Target: L-carnitine dehydrogenase from Rhodobacterales.

Target sequence: MTTAPIGGHDGPYPAPVRVDAQEVLPDWIDYNGHMNVGYYGLAFDRAIDQLFDQHIGNGEAYVRAAGQGLYVLQSHITFLSELLAGQSFDVAFHLIDHDLKRIHFWAELKVGTRICATQEVLAMNVDHGTKRSTVFPDWLQRRLAQMQADHDGLARPAGLGADLGIRRR

Starting binder sequence: MIERKRKSEILNVKGQEIFIEAEAYIDDDGNVIVDFIITNEDGTVSHRYTMIGDPDLSLDENAQFYVSQIVDVYRKHPDAIFKMFNR

Here is the predicted structure of the unmutated complex.
Amino acid sequence: MTTAPIGGHDGPYPAPVRVDAQEVLPDWIDYNGHMNVGYYGLAFDRAIDQLFDQHIGNGEAYVRAAGQGLYVLQSHITFLSELLAGQSFDVAFHLIDHDLKRIHFWAELKVGTRICATQEVLAMNVDHGTKRSTVFPDWLQRRLAQMQADHDGLARPAGLGADLGIRRR
Amino acid sequence: MIERKRKSEILNVKGQEIFIEAEAYIDDDGNVIVDFIITNEDGTVSHRYTMIGDPDLSLDENAQFYVSQIVDVYRKHPDAIFKMFNR
């Protein structure tokens, strides 16, 4: 039995997918007045939640209902410039690659047009009952294929790591 | 050839054991670089951060300061550790 997506849509998808802005909170600030480095991870996590809930349909509620979700194999956050309390930023997502059970995406955290941080993610679909990788359900394969097609015109991000990605034999 | 200083911590939150290692060094352009790797217990996943460190701190101080920042955030936000690995 295939669990239906919870949220998201069948496309076309924006290229890149931009999610709602966030604000740098006072509690996130270190003694130098700059955003604590660990909060970049939380900011990207909140943005990924929106990508999954609003565009793809594989967010937390779906994971609970389906008993399968993404296991993040590798992630690399690069800090490019500092953020200050009260600044508003948003995150934009590029789908770089996918296959039957893995997704490779790139995220840019921006204030205006300035990229302040980036995240590259490689994740694999896992069945929680068996604790093994499993192919995406058909609806997710179709949505990823559509997003890949919608994103094929985007320039390849300059900061993509050579070692983080889907390797094919 | 390039001097490197390393710091590590083990963080245990909500039954997950997380290994945090930071390495601080000076790159070819003279910037202090801090590289982190955060791994799970069985080593199947890794999360990395790369940042320009604080030139007013020694390499040892950079490594320790930013490890402490990461640890402090994940202690305050233990649910973020689950999202680091599971989505």

All structures and outcomes here reflect a computer model's view of the interface, not laboratory measurements.

## Mutant 1: V45S

What verdict describes the predicted effect of V45S on the starting design's binding?

Prediction: Improvement. In this binder loop, serine rests against target Y71 as valine does, and adds a hydrogen bond to the backbone of target V72. Binder T44 also settles against target Y71. A small polar residue probably suits the exposed backbone of the target strand. This mutant becomes the current lead, on which further substitutions are made.

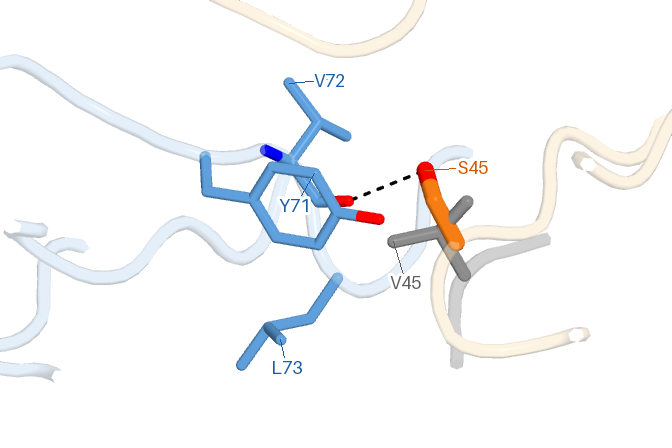
V45S near target Y71, V72 and L73, with the old side chain gray, the new one orange and target residues blue. These views use one predicted model apiece and draw its polar contacts as dashes; a bond that most other predictions lack is treated as absent in the text.

## Mutant 2: S46T

Suppose the current lead carries S46T. Is it expected to become a poorer binder?

Prediction: No, about as good as before. Position 46, in the binder's fourth strand, forms backbone hydrogen bonds with target L73 and S75. Threonine preserves both, and its extra methyl group adds no contact. The lead keeps S46.

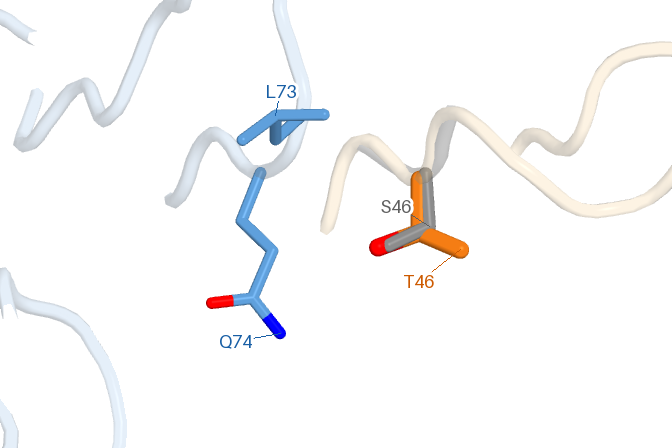
S46T beside target L73 and Q74.

## Mutant 3: T50I

In which direction does T50I push predicted binding?

Prediction: Nowhere; it stays put. Binder T50, also in the fourth strand, touches target H76 and hydrogen-bonds to it. Isoleucine gives up both interactions but keeps the backbone pairing with target I77 and F79, which seems to matter more. The substitution is not kept.

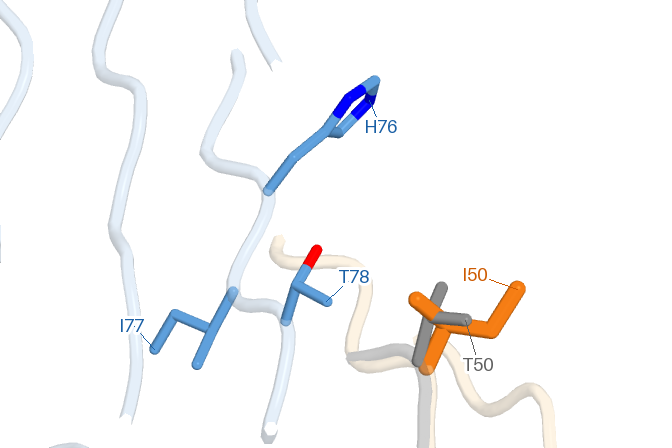
T50I with target H76, I77 and T78.

## Mutant 4: R48H+Y49M

What is the computed verdict on R48H+Y49M: tighter, looser or the same binding?

Prediction: The same. Histidine retains arginine's strand pairing with target S75 and I77 and its contact with target H76, while adding packing and a hydrogen bond to target Q74. Methionine covers target I77 and F79 as tyrosine does. The added contacts bring no evident net benefit, and the lead is unchanged.

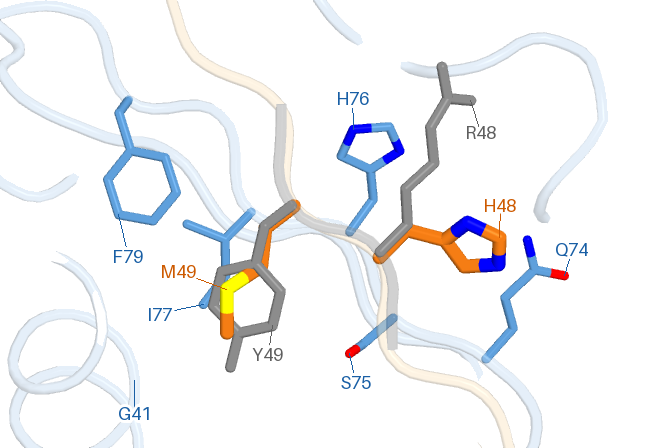
R48H+Y49M with target G41, Q74, S75, H76, I77 and F79.

## Mutant 5: R48L

With R48L, how does the binder fare relative to the current lead?

Prediction: Likely worse. Leucine only grazes target S75, losing arginine's backbone pairing and its contact with target H76. Binder N40 and T44 also lose their hydrogen bonds to target Y71, while binder S46 and H47 find new contacts. This suggests a shifted pose, though the contacts do not explain why leucine would cause one. R48 stays.

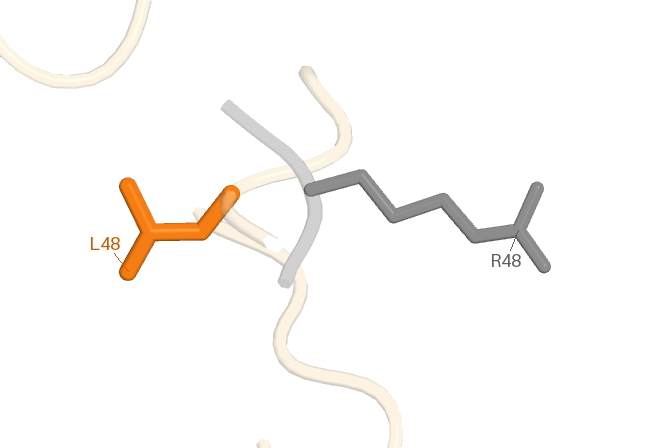
R48L with the old binder laid onto the new pose and no target residue close enough to draw.

## Mutant 6: Q69L+H77R

What is the modelled binding consequence of Q69L+H77R?

Prediction: Decline. Q69, in the binder's first helix, hydrogen-bonds to target D30 and the backbone of target V37; leucine's side chain cannot, and touches only target N36. In the following loop, arginine loses histidine's hydrogen bond to target Y39 and its packing against target Y39 and L42. Binder V73 and Y74 also leave target L42. Either substitution could be responsible, and neither is kept.

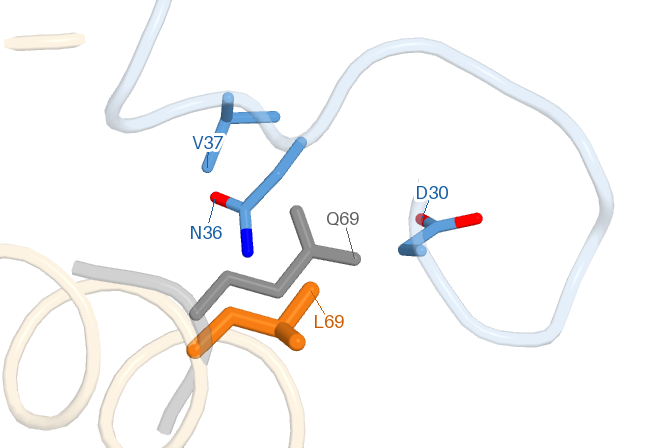
Q69L near target D30, N36 and V37.

## Mutant 7: H47Q

If H47Q is present, does predicted binding get poorer?

Prediction: No, it is about as good as before. In the binder's fourth strand, histidine lies against target V72 and S75, whereas glutamine hydrogen-bonds to that serine. The polar contact may offset the lost packing. The lead retains H47.

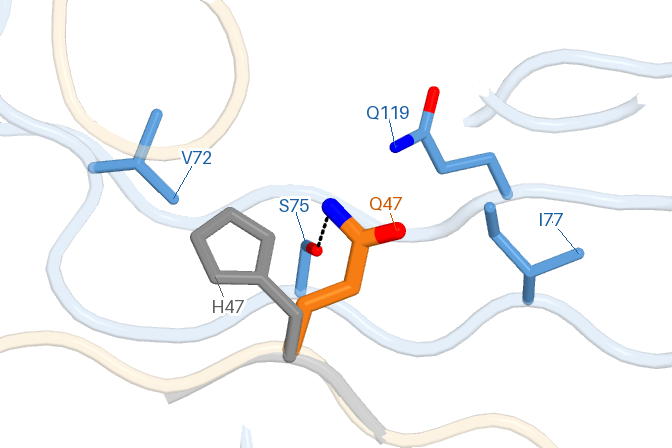
H47Q among target V72, S75, I77 and Q119.

## Mutant 8: M51L+V73K

Which way does M51L+V73K move the expected binding?

Prediction: Downward. Leucine preserves the fourth strand's contacts with target V37 and F79. In the first helix, lysine still meets target G38 and Y39 but loses valine's contact with target L42, as do binder Y74 and H77. A long, charged side chain may fit this hydrophobic spot poorly, although V73K is not tested alone. Both substitutions are dropped.

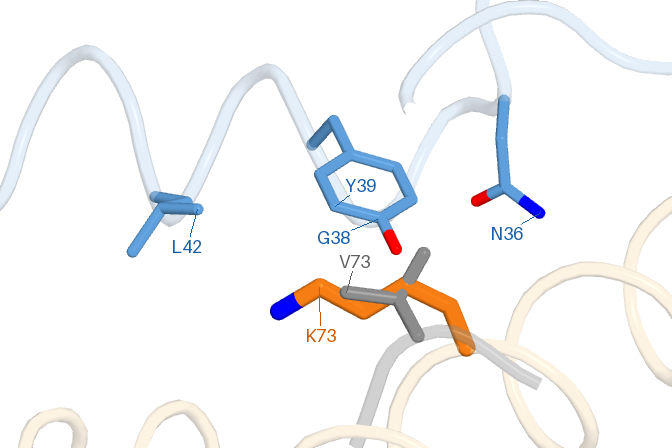
V73K with target N36, G38, Y39 and L42.

## Mutant 9: G43F

Is binding with G43F predicted to be tighter, looser or the same?

Prediction: The same. Neither glycine nor phenylalanine makes a lasting target contact from this binder loop, so the added ring apparently finds nothing to hold. The lead keeps G43.

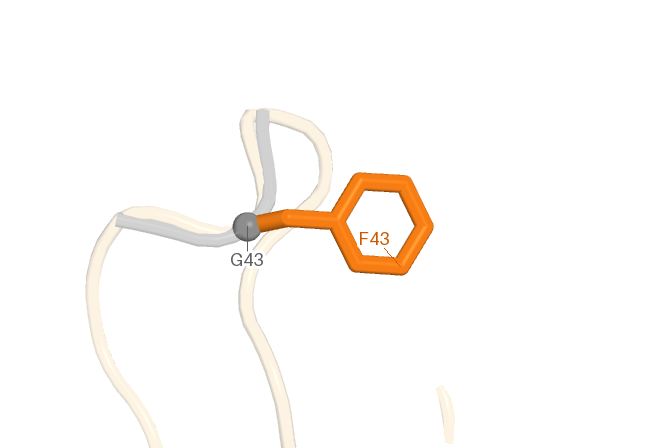
G43F, with no target residue near enough to be drawn.

## Mutant 10: R48K+I70G

How does a binder carrying R48K+I70G compare with the current lead?

Prediction: Likely worse. Lysine reproduces arginine's strand contacts, while glycine all but removes the contact between binder position 70 and target V37. Binder V73 loses target L42, though binder Y49 and Y74 gain contacts nearby. I70G is the more plausible cause, since glycine removes bulk and tends to destabilize helices, but the pair does not isolate it. Neither is carried forward.

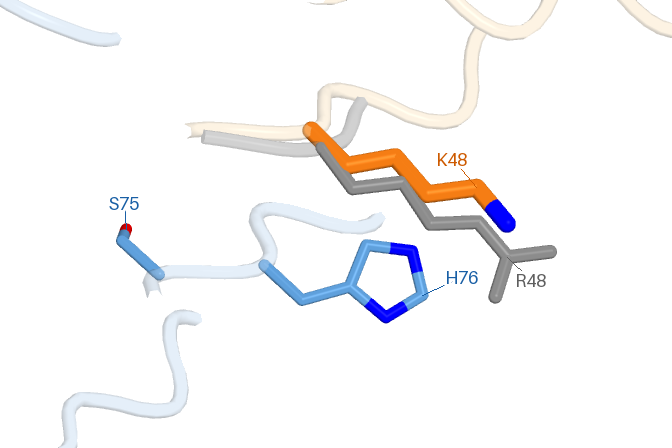
R48K beside target S75 and H76.

## Mutant 11: F65R

What verdict sums up the computed effect of F65R on binding?

Prediction: None. Phenylalanine in the binder's first helix leans on target D30 and Y31. Arginine replaces that packing with a salt bridge to the aspartate, apparently an even exchange. F65 remains.

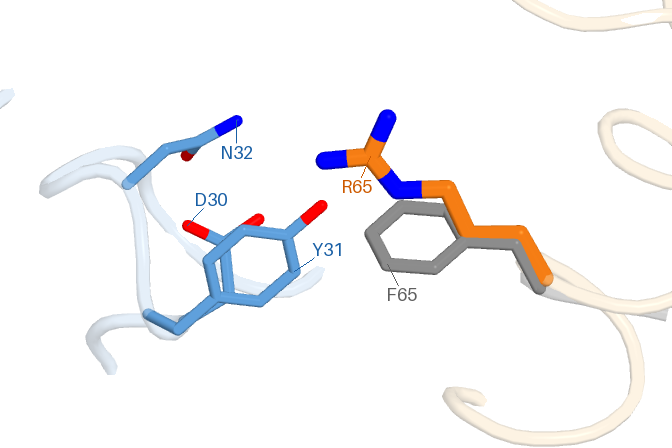
F65R near target D30, Y31 and N32.

## Mutant 12: D42S+R48A

Suppose D42S+R48A is introduced. Does the model expect a poorer binder?

Prediction: No, a comparable one. Binder loop position 42 hardly reaches target Y71 with either residue. Alanine at 48 keeps the backbone bonds to target S75 and I77 and still touches target H76. Arginine's charge and length therefore look dispensable, and their loss is unlikely to explain R48L. The lead is unchanged.

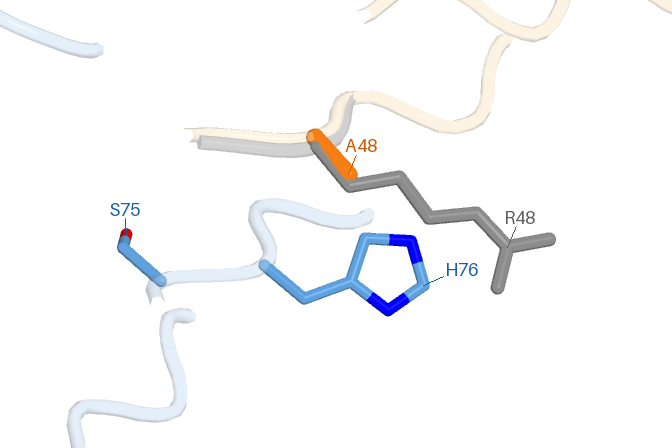
R48A beside target S75 and H76.

## Mutant 13: N86H

In which direction does N86H shift modelled binding?

Prediction: Neither; it holds level. Asparagine in the binder's terminal loop only brushes target L70 and Y71. Histidine settles against the tyrosine, but this seems too little to matter. It is not adopted.

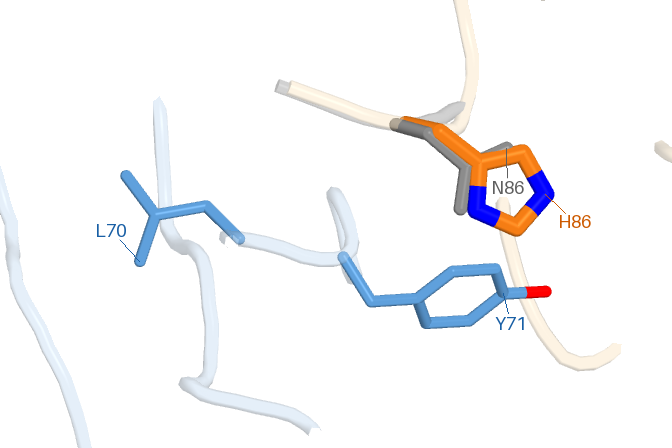
N86H with target L70 and Y71.

## Mutant 14: I10T+S46I

What is the predicted verdict on I10T+S46I: tighter, looser or the same?

Prediction: The same. Position 10, in the binder's first strand, has no persistent target contact before or after. Isoleucine at 46 maintains the backbone bonds to target L73 and S75, suggesting that serine's hydroxyl is unnecessary. Neither substitution is kept.

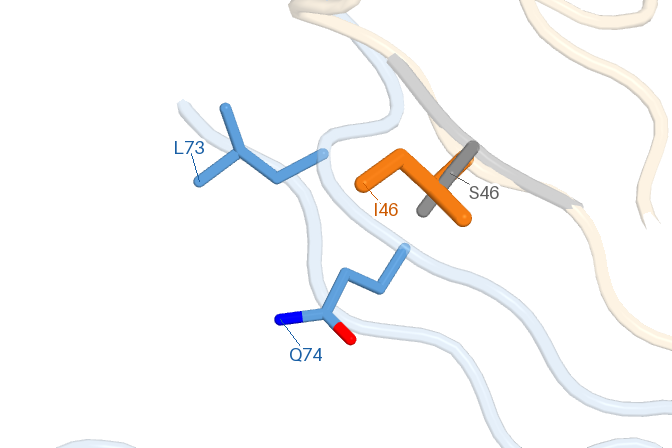
S46I beside target L73 and Q74.

## Mutant 15: T44W+H77M

With T44W+H77M, where does the binder stand against the current lead?

Prediction: Likely worse. Both binder loop positions lose a hydrogen bond. Tryptophan touches target Y71 without threonine's bond, and methionine keeps target L42 but lets go of target Y39. Binder Y74 and A80 also lose target L42. The missing polar contacts may contribute, but the effects of the two substitutions cannot be separated. Both are set aside.

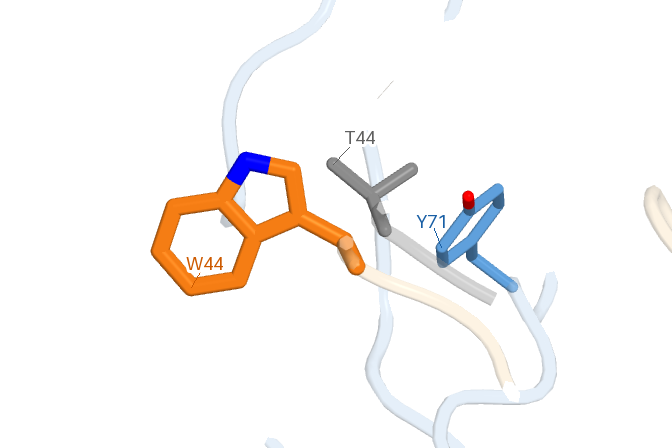
T44W next to target Y71.

## Mutant 16: T50Q

What change in binding is expected from T50Q?

Prediction: None. Like isoleucine at this strand position, glutamine loses threonine's contacts with target H76 and preserves the backbone pairing with target I77 and F79. Polar and nonpolar side chains both appear acceptable. T50 stays.

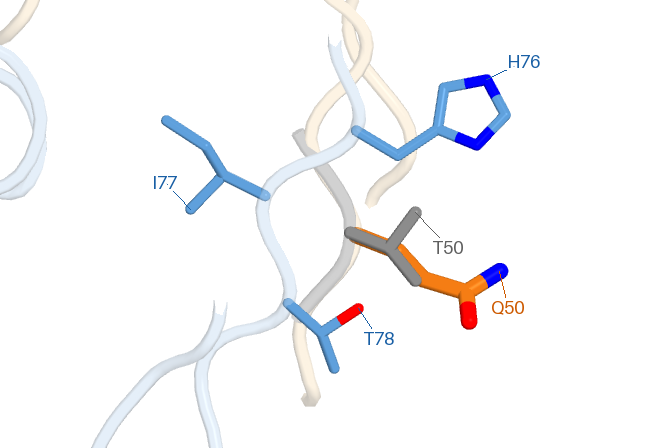
T50Q with target H76, I77 and T78.

## Mutant 17: M51K

If the binder carries M51K, is it predicted to bind more poorly?

Prediction: No, better. Lysine in the fourth strand keeps methionine's packing against target V37 and F79 and adds a salt bridge to target E82. Binder F36 also gains contact with target F79. Lysine probably suits this site because its hydrocarbon stem covers the nonpolar patch while its charged tip reaches the acid. This mutant, which includes V45S, becomes the current lead.

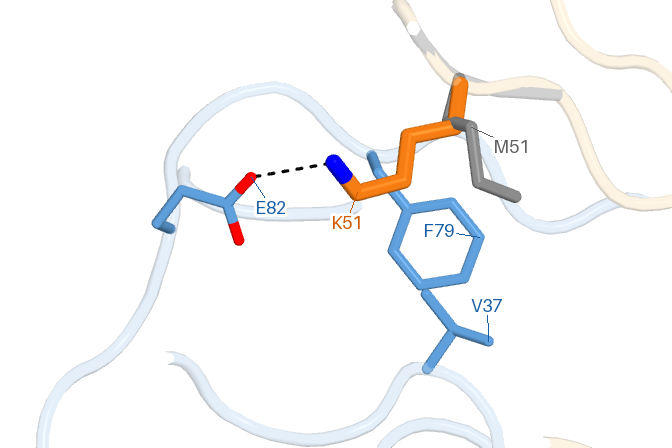
M51K with target V37, F79 and E82.

## Mutant 18: F36M+S46V

Which way does F36M+S46V push computed binding?

Prediction: Upward. In the binder's third strand, phenylalanine contacts target V37 and F79, whereas methionine only skims the valine. Binder V46 keeps the backbone bonds to target L73 and S75. Target V37 gains binder Y49 but loses packing from binder Q69 and I70, and binder T50 gains packing against target H76. Valine's preference for strands might help, but the contacts do not explain the gain, and neither substitution earns sole credit. Both are kept.

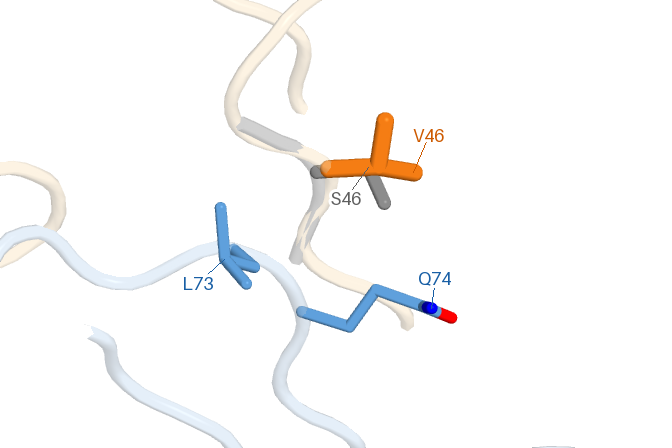
S46V beside target L73 and Q74.

## What the predictions favor

The best design carries F36M+V45S+S46V+M51K. It is predicted to bind far better than the start, with a confidently modelled interface.

Final binder sequence: MIERKRKSEILNVKGQEIFIEAEAYIDDDGNVIVDMIITNEDGTSVHRYTKIGDPDLSLDENAQFYVSQIVDVYRKHPDAIFKMFNR

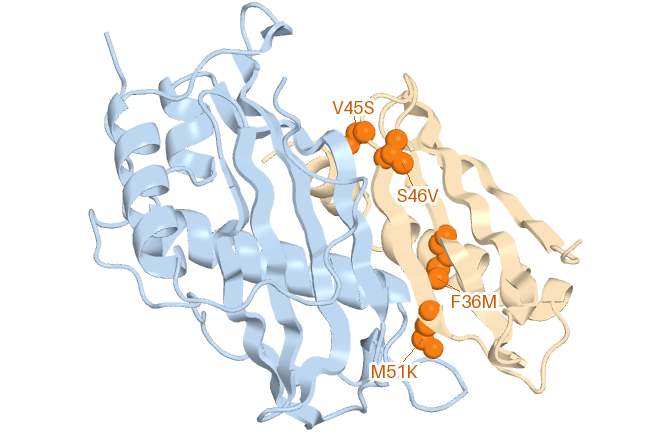
The final complex, with the target pale blue, the binder pale orange and side chains that differ from the start as orange spheres.

The predictions favor a binder strand, positions 46 to 50, paired through its backbone with target L73, S75, I77 and F79. Its side chains can vary while that pairing survives. At its ends, side chains matter more: a small polar residue at binder 45 hydrogen-bonds to target V72, and lysine at binder 51 combines packing with a salt bridge to target E82. Binder M36 and V46 are favored as a pair.

Beside the strand, the favored designs hold target L42 with binder V73, Y74, H77 and A80. They also keep hydrogen bonds from binder T44, Q69 and H77 to target Y71, D30 and Y39, respectively. Basic binder residues K83 and R87 meet the acidic patch of target D45 and D49, although neither is varied.

The predictions argue against leucine at binder 48. Less certainly, because these substitutions come in pairs, they disfavor glycine at 70, lysine at 73 and losing the hydrogen bonds at 44, 69 or 77. Every pair predicted to weaken binding loses some packing around target L42, making that patch one to preserve.